Target, a GIY-YIG domain-containing protein from Cafeteria roenbergensis virus: MNNYNLYLLTHTIHNRTYLGITNNLQRRIRQHNCEIKGGARYTSSFLLGGNWEYHFIKGKLTKSQALSYERTIKNMRRKGKGKTPVERRMYLIYKVCINLND

Starting binder, a nanobody (VHH) numbered sequentially along its chain: QVQLQESGGGLVQAGGSLRLSCAASGTISRFYFMGWYRQAPGKQREWVAGILSGGTTIYADFVKGRFTISRDNAKNTVFLQMNSLKPEDTAVYYCNRHDYGINFGSSPWGKGTQVTVSS

Folding the sequences together gives this model.
């Protein structure tokens, strides 16, 4: 079943990112923005103004593929290139996810 | 919305060079990534090189320094300089882009530009 997504969030005010996976993009962003229960500890700590937004989405993944991508990218966090946290995370995402034929 | 036009392909002898161009028209300021891909007959399309909007470049392992991706700041054009070409580089080359907030891989493909490397 290919209903999972790998996603990167950016915050509208803070220079911060969050990498995650979900099978329900609409519910997940509401959770991260504390509109409903179930958000992540990290994203919930930014409750003062602004919102989390999707910056990158790679869909149509199995749960196993999504978990594998997420783990690989998180393990490479020291190897990012770019001037901003967003650029460095996007570099890693592309380096891992750039082939369209998984 | 954004349209991409590949050009610069042709027939070249092994060891030769070509420079491919990817010209974009439309709303370009929102792209995050532009990449070159290639597809040989009977094979799946594979990634070759990419450039982020900030200028950082990424290459597939098989490139091994033979190709260089670059961008013309004056305009929405990305190049692939291909040196030391081999017969196995024969393929149709495509560019594609990724805008912020869009599913990766969902942008339409253009017609591409044919590169043929003879021995």
């Amino acid at each position: 079943m290919n209903n999972y997504n790998l996603y990167l969030l950016t915050h509208t005010i803070h220079n911060r990112t969050y990498l995650g996976i979900t099978n329900n993009l609409q519910r997940r962003i509401r959770q991260h923005n504390c509109e409903i229960k179930g958000g992540a500890r990290y994203t919930s700590s930014f409750l003062l103004g602004g919102n989390w937004e999707y910056h990158f989405i790679k869909g149509k993944l199995t749960k196993s593929q999504a978990l594998s991508y997420e783990r690989t990218i998180k393990n490479m966090r020291r190897k990012g290139k770019g001037k901003t946290p967003v650029e460095r995370r996007m570099y890693l995402i592309y380096k891992v996810c750039i082939n369209l034929n998984d | 919305q954004v349209q991409l036009q590949e050009s610069g392909g042709g027939l070249v002898q092994a060891g030769g060079s070509l420079r491919l161009s990817c010209a974009a028209s439309g709303t370009i300021s929102r792209f995050y990534f532009m990449g070159w891909y290639r597809q040989a007959p009977g094979k799946q399309r594979e990634w070759v090189a990419g450039i982020l909007s900030g200028g950082t470049t990424i290459y597939a392992d098989f490139v091994k320094g033979r190709f260089t991706i670059s961008r013309d700041n004056a305009k929405n054009t990305v190049f692939l300089q291909m040196n030391s070409l081999k017969p196995e580089d024969t393929a149709v080359y495509y560019c594609n882009r990724h805008d912020y907030g869009i599913n990766f891989g969902s942008s339409p493909w253009g017609k591409g530009t044919q590169v043929t490397v003879s021995s």

The site combined a helical face of the target (M90, Y91, Y94, I98) with a neighbouring strand (H55, F56, I57). The nanobody's CDR1 and CDR2 lay against the helix, CDR3 hydrogen-bonded to the strand's backbone, and framework residues met target I98 and L100.

All structures and binding outcomes here were predicted computationally, and none was measured. Each round made substitutions in the reference, the best binder up to that point.

## Round 1: G54H/G105T

The G54H/G105T variant's affinity was estimated to be far below the reference's. G54 in CDR2 had only grazed target E87, and G105 in CDR3 target L100. The variant could not be placed reliably, and such faint contacts did not explain why.

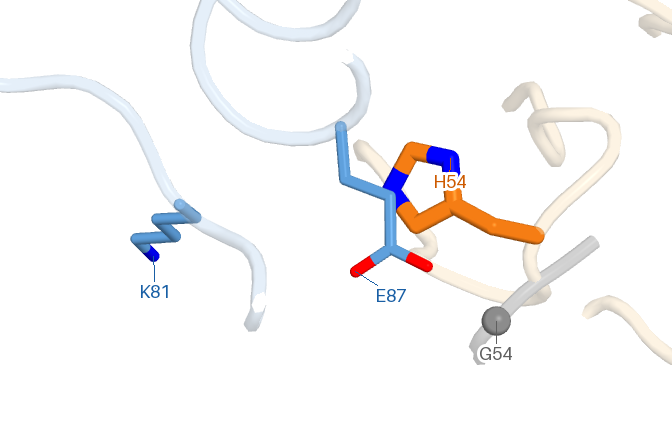
G54H beside target K81 and E87, with the old side chain gray, the new one orange and target residues blue. In every panel, a dashed line is a polar contact in that particular model; the discussion ignores those that don't recur across predictions.

## Round 2: T56S/T57Y

The T56S/T57Y change was predicted to hurt binding. In CDR2, T56 had rested on target K81 and Y91, while T57 hardly reached Y91. No dependable pose emerged. Losing threonine's methyl group or adding a bulky ring may have unsettled the loop.

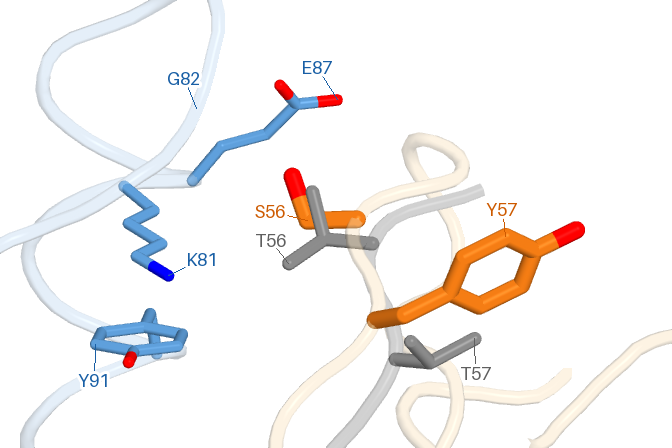
T56S/T57Y with target K81, E87 and Y91.

## Round 3: L52I/F104D

The L52I/F104D variant lost much of its predicted affinity. L52 in CDR2 had lain against target Y91 and Y94. F104 in CDR3 had contacted target F56, Y94, I98 and L100, with a backbone bond to I57. The pose became uncertain, plausibly because a charged aspartate suits that hydrophobic patch poorly.

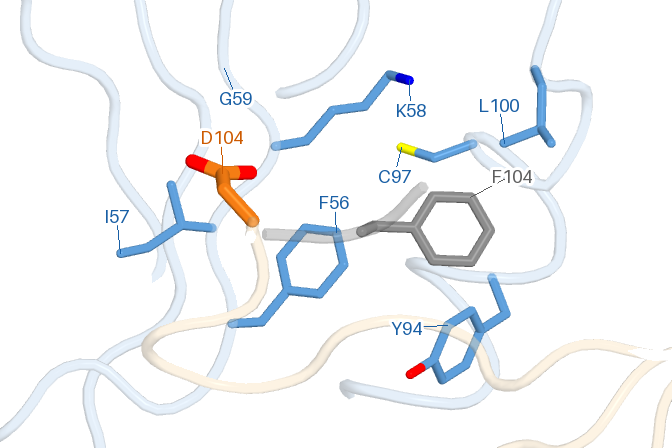
F104D, overlaid on the earlier pose, with target F56, Y94 and L100.

## Round 4: H98R/N103S

Estimated affinity for H98R/N103S was lower than the reference's. In CDR3, H98 had touched target F56 and hydrogen-bonded to Y94, whereas the longer arginine only brushed target L100 and D102. S103 lost asparagine's slight contact with the strand. The binder shifted, and F104 lost its backbone bond to target I57, a likely cost.

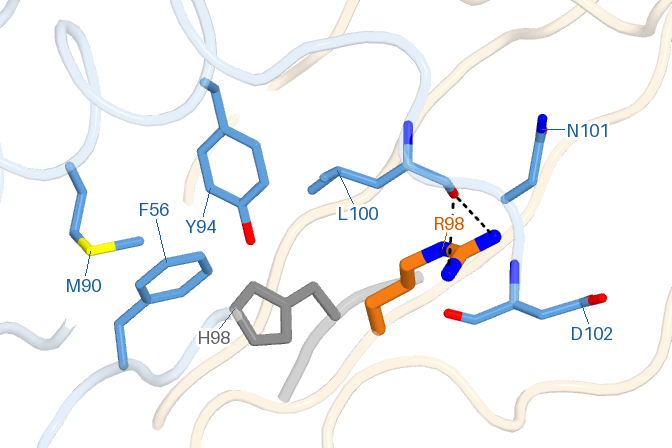
H98R with target F56, Y94, L100 and D102.

## Round 5: I102V/G105T

The I102V/G105T change helped binding in the model, and this variant became the reference. V102 grazed target I57 as isoleucine had, and position 105 traded a light touch on target L100 for one on K58. These contacts did not account for the gain, though G105T was evidently tolerable despite round 1.

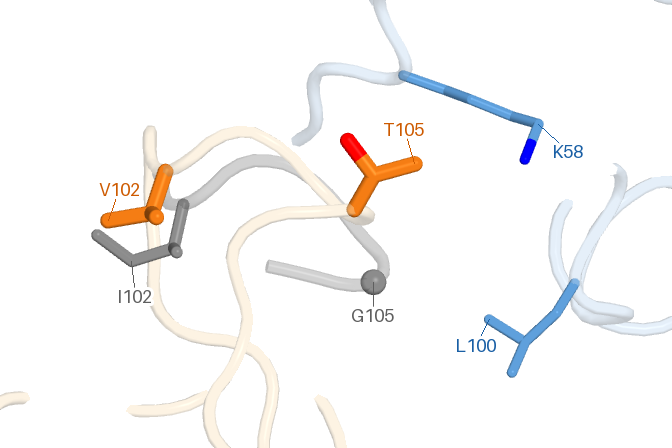
I102V/G105T with target K58 and L100.

## Round 6: F33V/T56H

The F33V/T56H variant suffered a large predicted loss of affinity and had no reliable pose. F33 in CDR1 had covered target Y94 and I98, and T56 had by now formed hydrogen bonds to target E87. Valine may have been too short for the helix, or histidine too large to replace threonine.

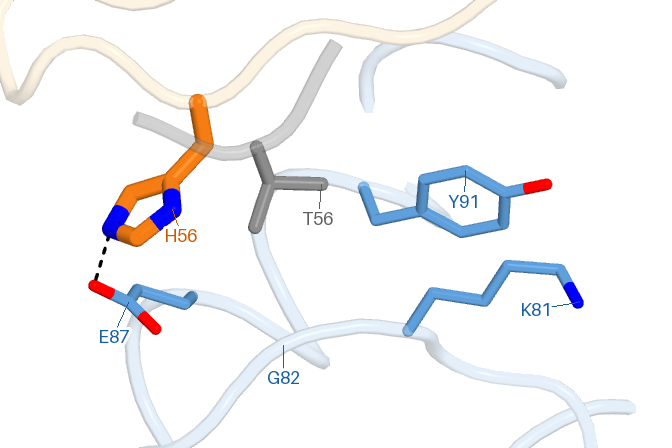
T56H with target K81, E87 and Y91.

## Round 7: H98N/Y100R

The affinity of H98N/Y100R was estimated to exceed the reference's, and both substitutions were kept. N98 gave up histidine's hydrogen bond to target Y94 and just reached F56, while R100 lay on target H55 as tyrosine had. The benefit may have been indirect, since binder F31 gained contact with target H55 and binder N103 with target I57.

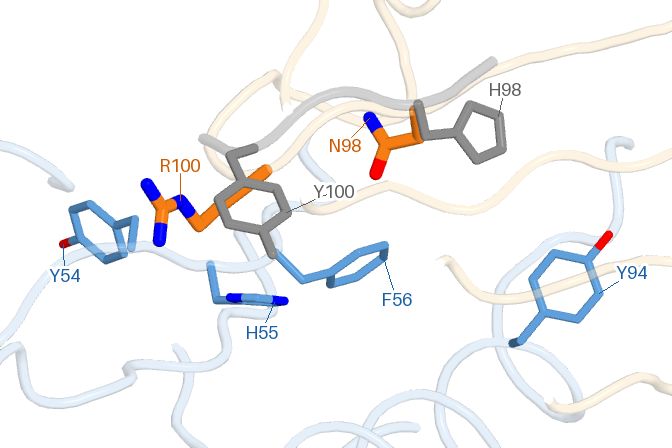
H98N/Y100R with target H55, F56 and Y94.

## Round 8: Y32G/N103D

The Y32G/N103D change was computed to help binding and was carried forward. Position 32 in CDR1 had no stable target contact before or after. Like asparagine, D103 lay on target I57 and bonded to the G59 backbone. Binder G54 and G55 gained backbone hydrogen bonds to target E87, which perhaps outweighed contacts lost elsewhere.

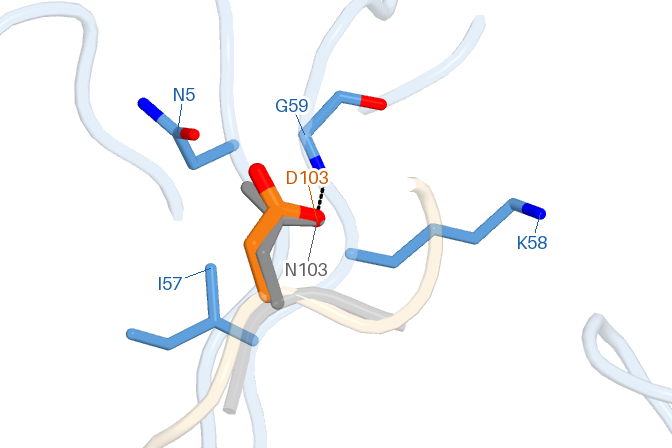
N103D with target I57, K58 and G59.

## Round 9: T56D/T105L

The T56D/T105L variant lost affinity heavily in the prediction, and its pose moved. T56 had hydrogen-bonded to target E87 and touched Y91, but D56 merely skimmed target K81, possibly repelled by E87's like charge. L105 lost threonine's contacts with target G59 and K60.

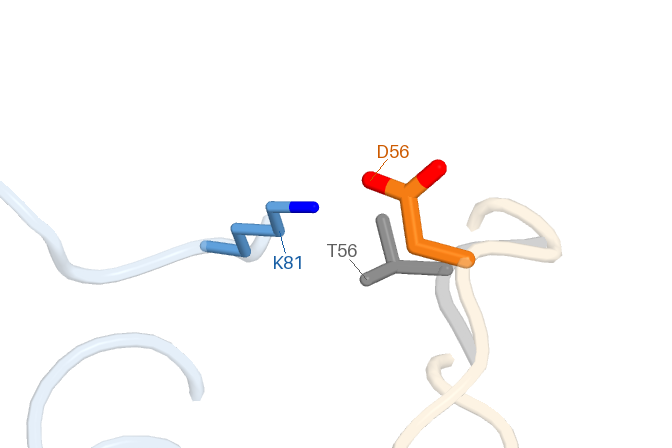
T56D near target K81, with the old binder overlaid on the new pose.

## Round 10: G54E/G101V

Estimated affinity for G54E/G101V fell far below the reference's. E54 lost glycine's backbone bond to target E87 and met target K83 instead. V101 lost glycine's backbone pairing with target H55, and the binder shifted. A side chain at 101 may keep CDR3 from lying close along the strand.

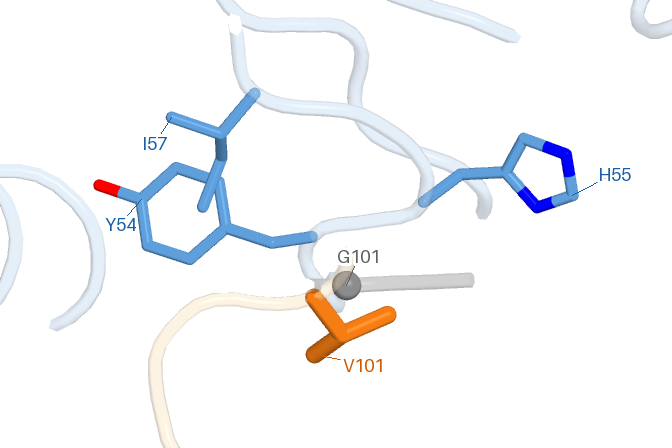
G101V with target Y54, H55 and I57.

## Round 11: F33Y/T105S

The F33Y/T105S change hurt predicted binding. Y33 kept target Y94 and I98 but lost F56 and M90, suggesting that a hydroxyl fitted this nonpolar spot poorly. S105 exchanged packing on target G59 and K60 for a hydrogen bond to the G59 backbone. Framework W47 also lost hold of target Y94.

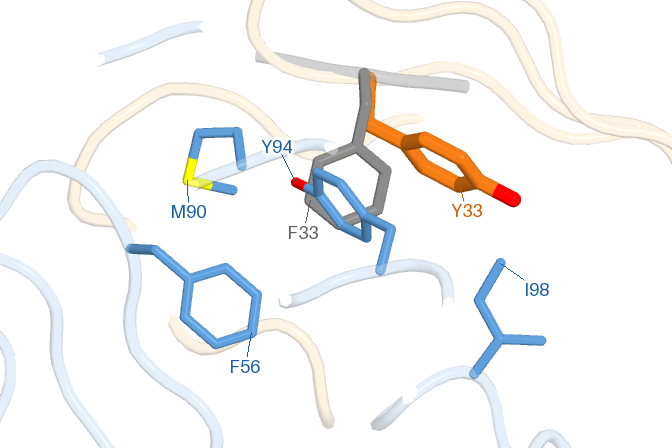
F33Y with target F56, M90, Y94 and I98.

## Round 12: F33M/R100N/G101M

The F33M/R100N/G101M variant was modelled as losing a great deal of affinity. M33 retained only target Y94 from phenylalanine's patch, and M101 left the backbone pairing with target H55 to rest on Y54. In the shifted pose, N100 bonded to target H55, F56 and I57, where arginine had only touched H55. Those bonds apparently could not compensate.

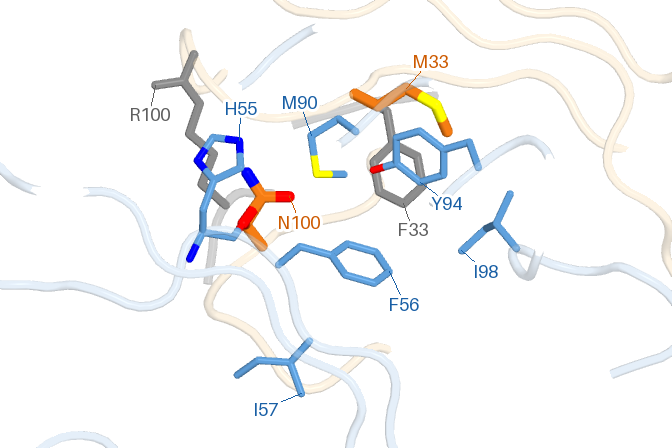
F33M/R100N with target H55, F56, I57 and Y94.

## Round 13: G101S/D103E/F104K

The affinity of G101S/D103E/F104K was estimated to be much lower than the reference's. S101 only grazed target I57, and neither E103 nor K104 held a lasting contact. CDR3's bonds to the backbone of target H55, I57 and G59 disappeared as the binder moved. As in round 3, a charge at 104 probably suited the hydrophobic patch badly.

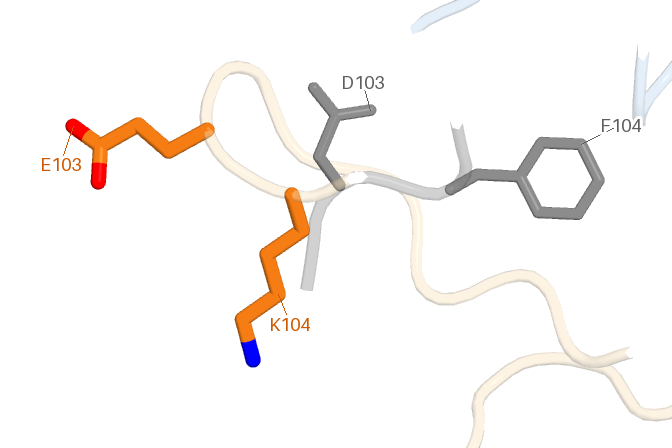
D103E/F104K, with the old binder overlaid on the new pose and no target residue near enough to draw.

## Round 14: G54K/G101P

The G54K/G101P change was predicted to hurt binding severely and left no trustworthy pose. The glycines had made backbone bonds to target E87 and H55, respectively. Proline lacks an amide hydrogen and restricts the backbone, so it may have prevented strand pairing, though lysine's share was unknown.

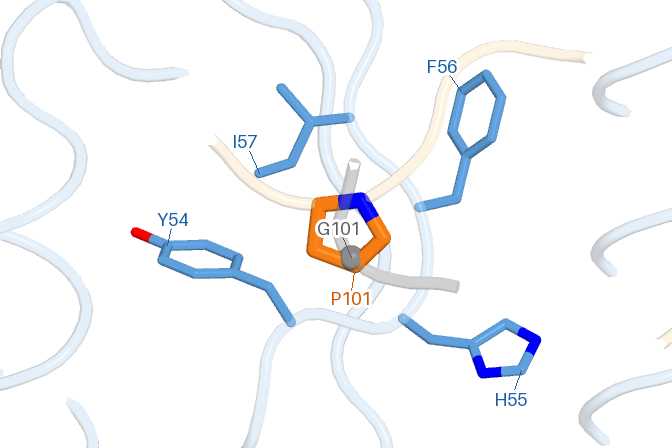
G101P with target H55, F56 and I57.

## Round 15: L52Y/G101S

The L52Y/G101S variant lost predicted affinity by a wide margin and could not be positioned with confidence. L52 had nestled among target E87, M90, Y91 and Y94, where tyrosine may not fit. Serine again replaced the glycine that paired with target H55, so either substitution could have been responsible.

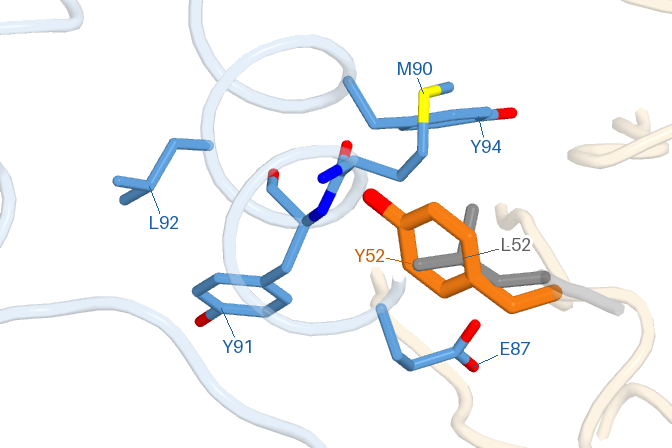
L52Y, overlaid on the earlier pose, with target E87, M90, Y91 and Y94.

## Round 16: G54H/N96F/R100Y

Estimated affinity for G54H/N96F/R100Y was higher than the reference's, which it replaced. H54 traded glycine's bond to target E87 for packing on that residue and a hydrogen bond to the target K81 backbone. The restored Y100 touched target M90 as well as H55, while position 96 in CDR3 still had no stable contact. Binder N98 also bonded to target Y94. G54H had accompanied a large predicted loss in round 1, so its effect probably depended on the surrounding sequence.

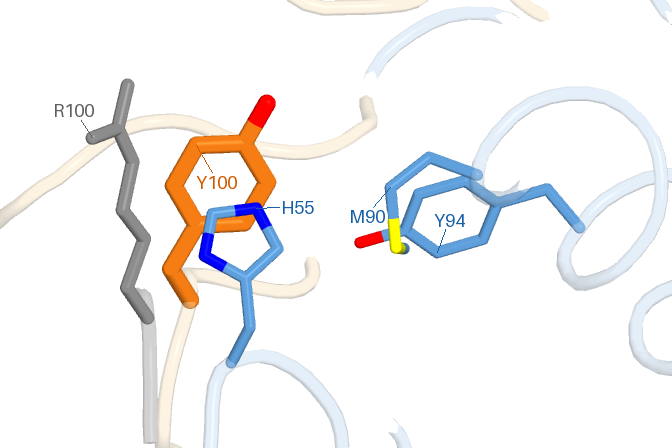
R100Y with target H55, M90 and Y94.

## Round 17: F104M/T105W

The F104M/T105W change hurt binding in the model. M104 kept the backbone bond to target I57 and most of phenylalanine's neighbours, swapping target C97 for L100. W105 kept the bond to target G59 and contact with K60. Such similar contacts left the loss unexplained, though flexible methionine may fill the patch less well than a ring.

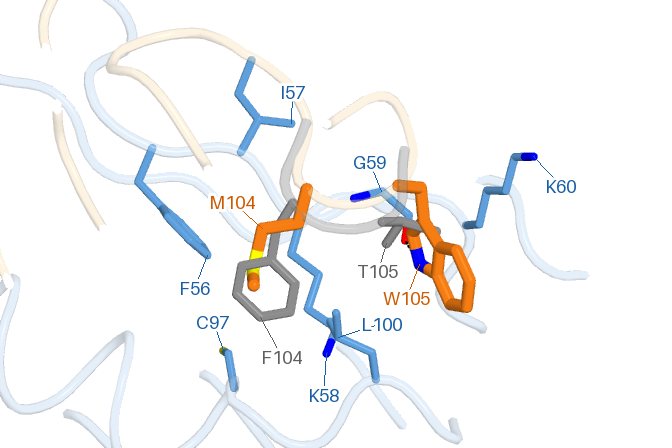
F104M/T105W with target F56, I57, G59 and K60.

## The final design and the target's preferences

The best design came from round 16 and carried Y32G/G54H/N96F/H98N/I102V/N103D/G105T. Its interface was modelled with confidence, and its predicted binding was far better than the starting nanobody's.

Final sequence: QVQLQESGGGLVQAGGSLRLSCAASGTISRFGFMGWYRQAPGKQREWVAGILSHGTTIYADFVKGRFTISRDNAKNTVFLQMNSLKPEDTAVYYCFRNDYGVDFTSSPWGKGTQVTVSS

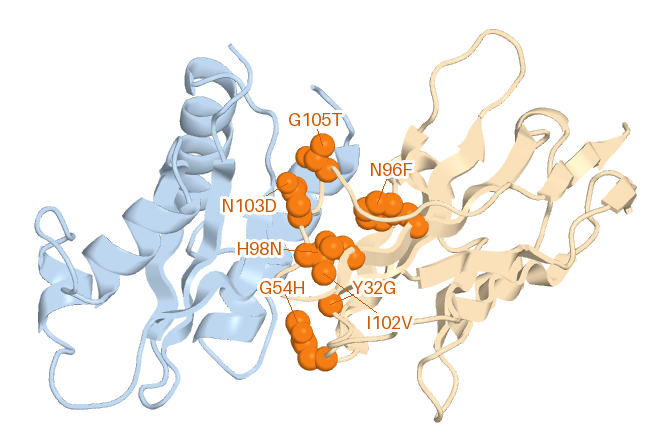
The final complex, with the target pale blue, the binder pale orange and side chains that differ from the start as orange spheres.

Substitutions were always made in groups, so single-position preferences were inferred. The predictions favored hydrophobic side chains around target Y94, namely binder F33, L52 and F104, with framework Y37, W47 and W109 covering target I98 and L100. Small polar residues suited the hydrogen-bonding positions: binder N98 at target Y94, and D103 and T105 at the target G59 backbone. Binder Y100 spanned target H55 and M90, while H54 and T56 lay by target K81.

The predictions also favored keeping CDR3 paired with the target strand, through binder G101 at H55 and F104 at I57. Every variant that replaced binder F33, L52, T56, G101 or F104 had lower predicted affinity. The main things to avoid were a side chain at 101, a charge at 104, and an acidic residue at 56 beside target E87.